Designing a nanobody against a SunI-like PH domain protein

The target was a sublancin immunity protein SunI-like PH domain-containing protein from Bacillaceae, possibly a single domain of it. The site considered here combined strands and loops bearing aliphatic, aromatic and polar side chains.

Target sequence: MEPKVIDDGQNIIIKWQFSKIVIPSEGIKEVLSDDTYGGNDPKALRIGFPYGSTDRVLLRTNEGNYLIYTSNPHTITKKLKKYVQ

Starting nanobody (VHH) sequence: QVQLQESGGGLVQPGGSLRLSCAASGSTISNYHVGWYRQVPGKERELVATIDTGGETDFADSARGRFTISRGNAKNTVYLQMNNLKPEDTAVYYCWSQNVYNLWDQTWGQGTQVTVSS

Numbering ran sequentially along each chain, without an antibody scheme. Every structure and outcome below reflected a computed view of the interface, and none was measured in a laboratory. Each variant carried one replacement in the best binder so far, called the incumbent.

The starting nanobody could not be placed reliably on the target, so its contacts were unknown. The first replacement was Gln98 to Tyr, in the binder's CDR3 loop. This form was predicted to perform worse than the incumbent. Its placement was also uncertain, leaving no structural explanation.

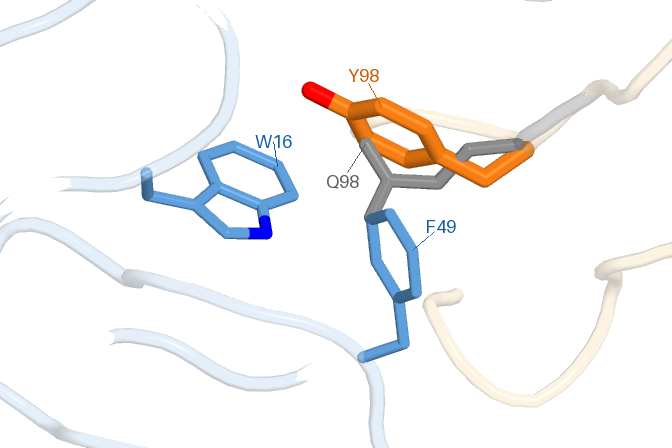
Gln98 (gray) to Tyr (orange), with target Trp16 and Phe49 (blue) and the old binder laid onto the new pose. In every panel, a dashed line is a polar contact in that particular model; the text counts only contacts that most of the models share.

Gln106 to Gly removed a side chain farther along CDR3. Set against the incumbent, the variant had inferior predicted binding. Glycine generally loosens a loop, but no dependable complex emerged to support that reading.

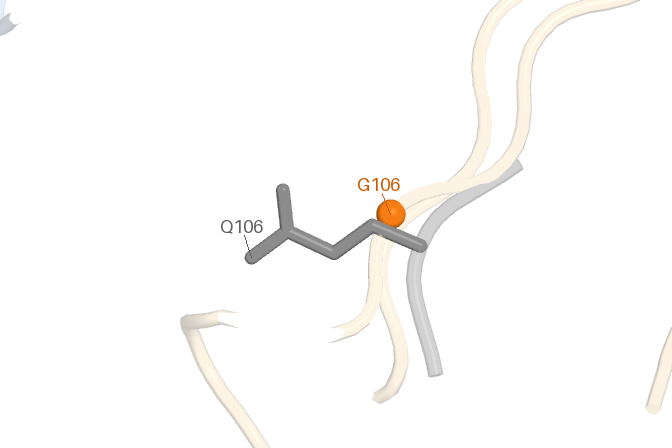
Gln106 to Gly, with the old binder laid onto the new pose and no target residue near enough to draw.

Gln106 to Trp put a large aromatic group at the same position. The computed effect on binding was unfavorable, and the binding geometry remained unresolved.

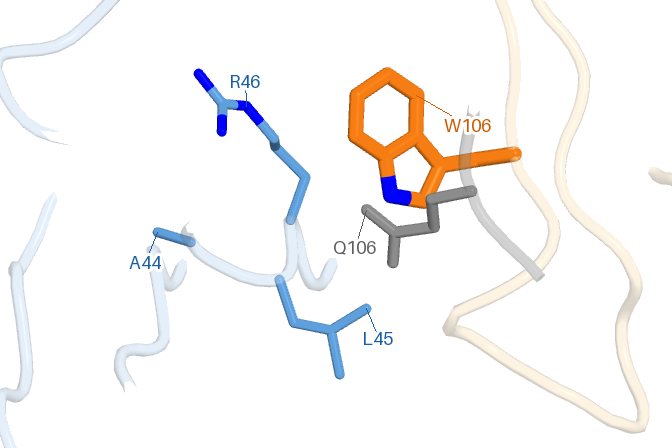
Gln106 to Trp, with target Ala44, Leu45 and Arg46.

In CDR2, Asp52 to Phe exchanged a negative charge for a hydrophobic ring. This form was modelled as performing worse than the incumbent, again without trustworthy contacts to say why.

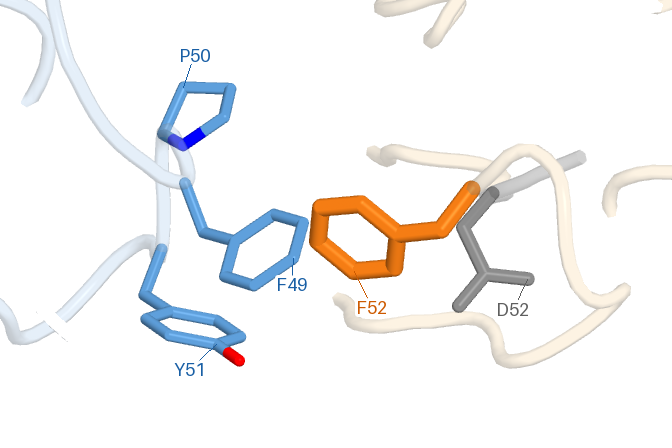
Asp52 to Phe, with target Phe49, Pro50 and Tyr51.

Gln106 to Thr kept that CDR3 position polar but made it shorter and branched. Predicted binding was inferior to the incumbent's. The complex was still too uncertain to interpret, and the starting sequence stayed in place.

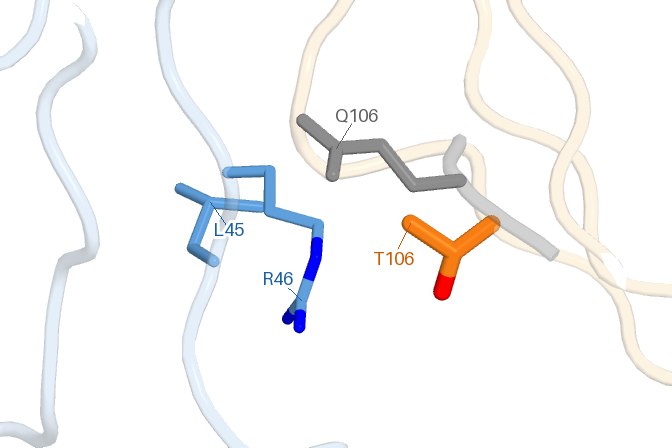
Gln106 to Thr, with target Leu45 and Arg46.

Trp104 to Arg replaced a CDR3 ring system, whose partners were unknown, with a flexible, positively charged chain. The predicted effect on binding was favorable, and this variant became the incumbent. The nanobody now had a credible placement, with Arg104 lying against target Ile21 and Leu45 and hydrogen bonding to target Tyr66. Arginine probably suited this mixed patch because its stem could cover aliphatic residues while its tip reached a polar partner.

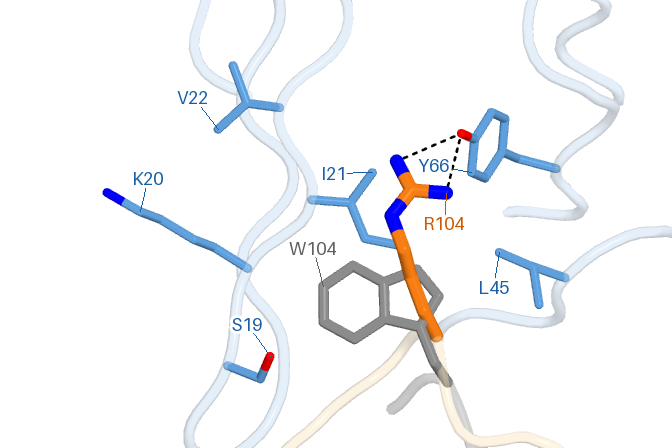
Trp104 to Arg, with target residues including Ile21, Val22, Leu45 and Tyr66.

With Arg104 carried forward, Tyr101 to Leu altered a CDR3 residue that rested on target Phe18. The leucine form was predicted to perform worse than the incumbent. It still touched Phe18 and made a backbone hydrogen bond to target Ser19, while binder His33 and Asp52 gained packing. However, binder Val100 lost its packing and backbone bond with Phe18, and binder Glu44 lost its salt bridge to target Arg56. The aromatic ring may have helped seat the loop.

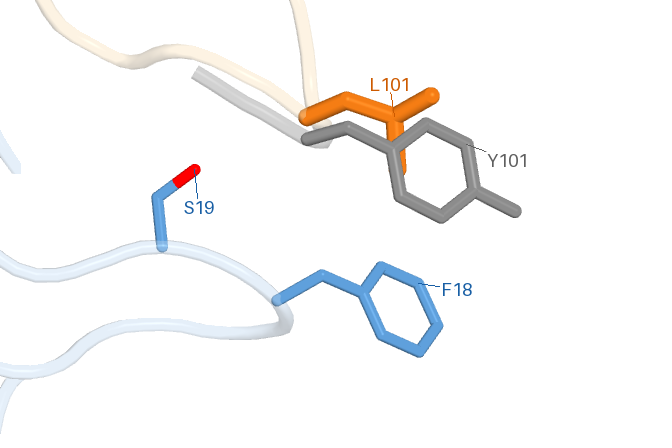
Tyr101 to Leu, with target Phe18 and Ser19.

Leu103 to Phe enlarged a CDR3 residue that nestled among target Trp16, Ser19, Lys20 and Ile21, with a backbone hydrogen bond to Ser19. Compared with the incumbent, its computed binding was inferior. Phenylalanine lost Trp16, kept the other contacts and reached target Ile47. Gains elsewhere, by binder His33 and Arg45, did not rescue it, which suggested that a flat ring fitted here less well than branched leucine.

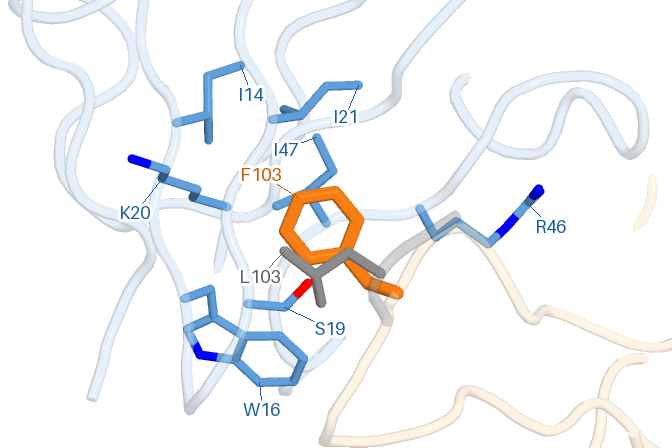
Leu103 to Phe, with target residues including Trp16, Ser19, Lys20, Ile21 and Ile47.

Arg104 to Ser shortened the side chain that met target Ile21, Leu45 and Tyr66. The modelled effect on binding was unfavorable. Serine only grazed the aliphatic pair and made no bond to Tyr66. Since both tryptophan and serine fared worse than arginine, the position seemed to need reach together with a flexible polar end.

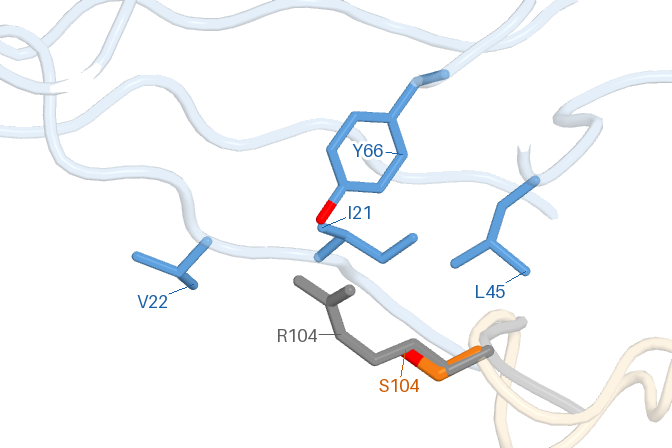
Arg104 to Ser, with target Ile21, Val22, Leu45 and Tyr66.

Leu103 to Tyr returned to the leucine lying against target Trp16 and Ser19 through Ile21. This form was predicted to perform far worse than the incumbent, and it could no longer be placed with confidence. A hydroxyl in largely nonpolar surroundings may have compounded the shape problem inferred for phenylalanine.

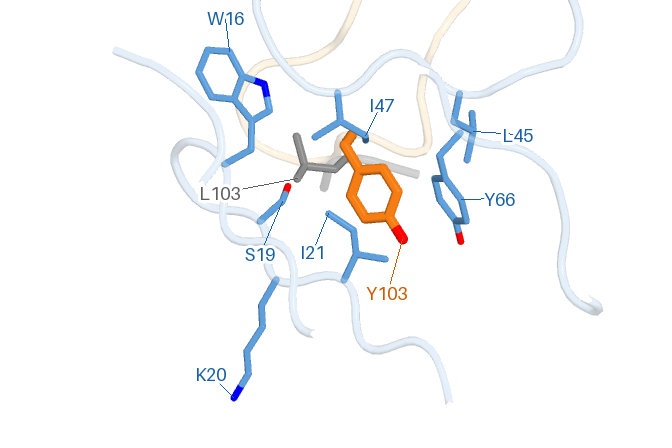
Leu103 to Tyr, with target residues including Trp16, Ile21, Ile47 and Tyr66.

Val100 to Trp changed a CDR3 residue that packed against target Phe18 and shared a backbone-to-backbone hydrogen bond with it. Expected binding was far inferior to the incumbent's, and no reliable complex remained. Backbone pairing holds two chains close together, so there was perhaps no room for an indole.

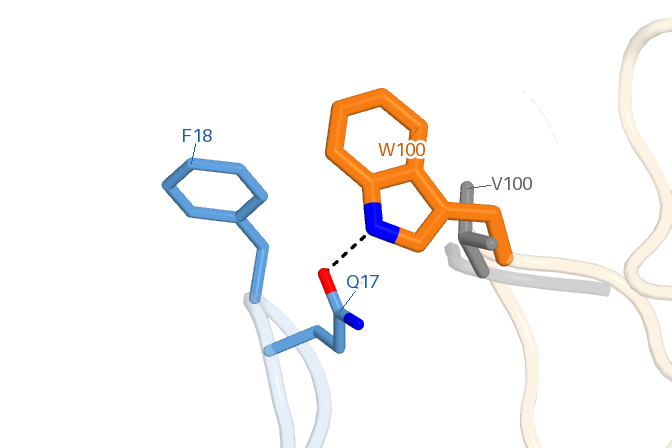
Val100 to Trp, with target Gln17 and Phe18.

Gln106 to Asn shortened a side chain that, in this incumbent, lay along target Leu45 and Arg46 and hydrogen bonded to the Arg46 backbone. The predicted effect on binding was about neutral, and glutamine was kept. Asparagine merely brushed Leu45, and binder Leu103 and Trp108 also lost contacts, while Val100 gained one with target Gln17. The glutamine's bond thus appeared dispensable here, so it did not readily explain the earlier setbacks with glycine, tryptophan and threonine in the starting sequence.

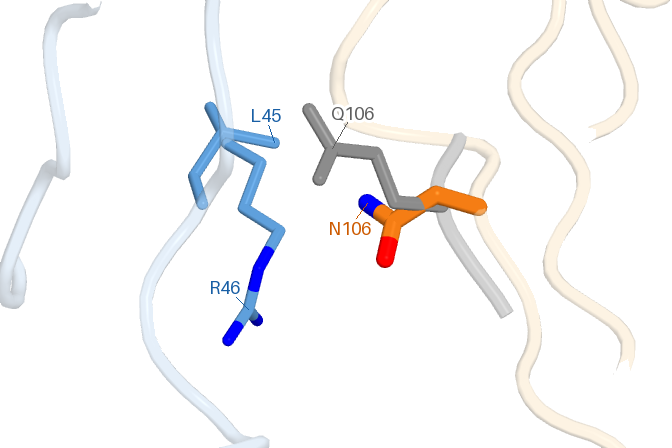
Gln106 to Asn, with target Leu45 and Arg46.

Val100 to Ile added one carbon to the residue paired with target Phe18. This form was predicted to perform on a par with the incumbent, and valine stayed. Isoleucine preserved both the packing and the backbone bond. The position apparently tolerated a modest, similarly branched enlargement, though not the bulk of tryptophan.

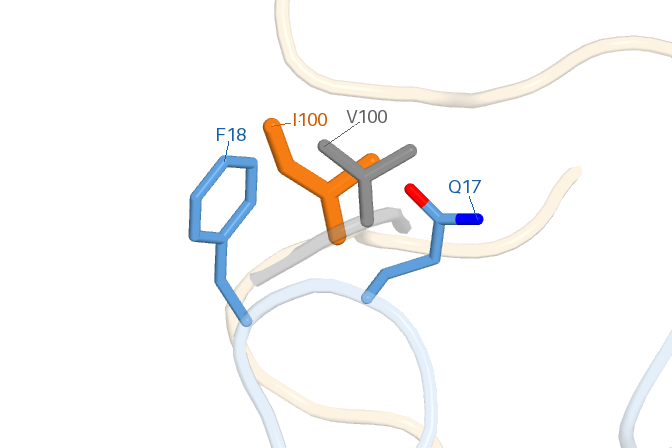
Val100 to Ile, with target Gln17 and Phe18.

In CDR1, His33 to Ser removed a ring that touched target Gln17 and Phe49 and hydrogen bonded to Gln17. Set against the incumbent, the variant had far superior predicted binding and took its place. Serine kept a bond to Gln17 but gave up the packing. Binder Leu47 now met target Phe49, and binder Thr50 gained hydrogen bonding to target Tyr51, although Leu103 lost its backbone bond to target Ser19. The smaller residue plausibly let the neighboring binder surface settle against the target's aromatic loop.

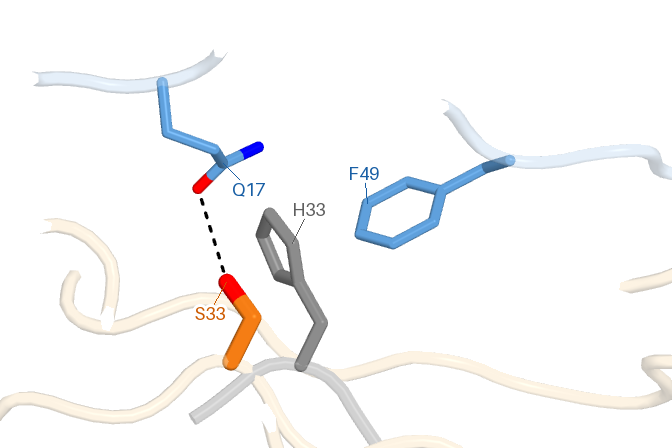
His33 to Ser, with target Gln17 and Phe49.

With Ser33 and Arg104 in place, Leu103 to Pro changed a residue now touching target Trp16, Ser19, Lys20, Ile21 and Ile47. The computed effect on binding was strongly unfavorable, and the placement became uncertain. Proline has less reach and restricts the backbone, so it may have both emptied this spot and distorted CDR3.

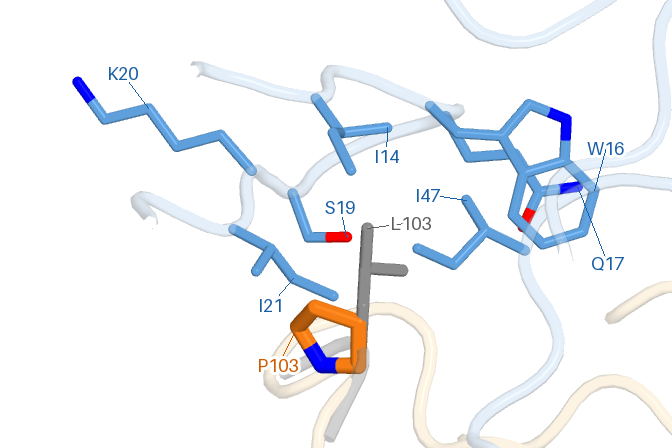
Leu103 to Pro, with target residues including Trp16, Ser19, Lys20, Ile21 and Ile47.

Phe59 to Ser removed a CDR2 ring that only skimmed target Tyr51. The serine form was predicted to perform about as well as the incumbent and was not adopted. Its contact with Tyr51 was similarly faint, suggesting that this side chain contributed little to the interface.

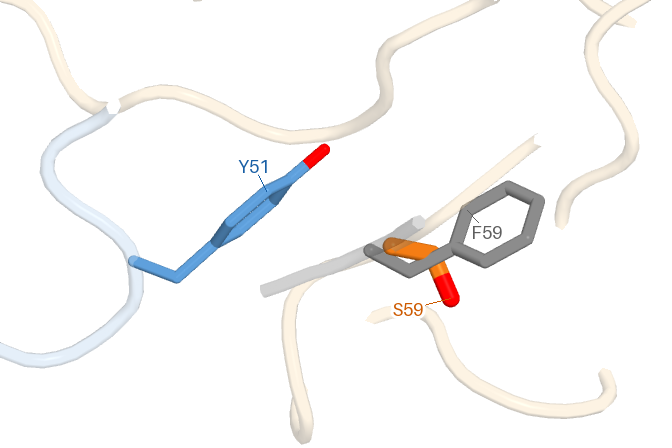
Phe59 to Ser, with target Tyr51.

The best design overall combined Trp104 to Arg with His33 to Ser. Its predicted binding was far better than that of the starting nanobody, with moderate confidence in the modelled interface.

Final sequence: QVQLQESGGGLVQPGGSLRLSCAASGSTISNYSVGWYRQVPGKERELVATIDTGGETDFADSARGRFTISRGNAKNTVYLQMNNLKPEDTAVYYCWSQNVYNLRDQTWGQGTQVTVSS

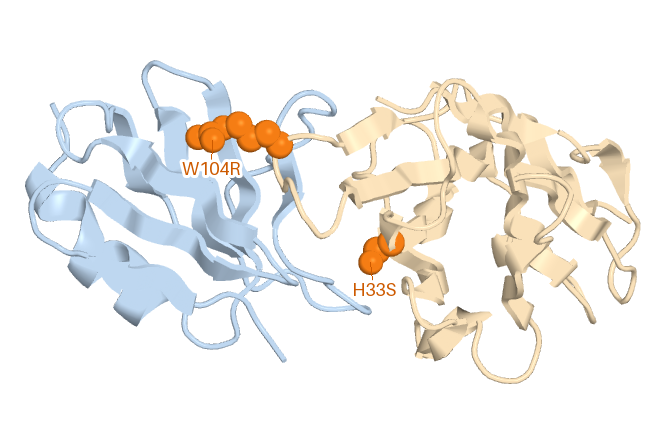
The final complex, with the target pale blue, the binder pale orange and the replaced side chains, Ser33 and Arg104, as orange spheres.

Taken together, the predictions favored an interface carried largely by CDR3. They preferred leucine at binder position 103, among target Trp16, Ile21 and Ile47, and arginine at 104, across target Ile21 and Leu45. In the final model that arginine also bonded to target Tyr66 and the Val22 backbone and formed a salt bridge with Glu63. Target Phe18 was best served by valine or isoleucine at binder position 100 and tyrosine at 101. Glutamine or asparagine suited 106, and glutamine, which in the end bonded to the target Arg46 backbone, was preferred to tyrosine at 98.

Outside CDR3, the predictions favored a small hydrogen-bonding residue at binder position 33, with binder Leu47 and Thr50 against target Phe49 and Tyr51, while position 59 appeared permissive. They argued against aromatic rings or proline at 103, tryptophan at 100, leucine at 101 and serine or tryptophan at 104. With less structural support, they also disfavored phenylalanine at 52 and glycine, threonine or tryptophan at 106.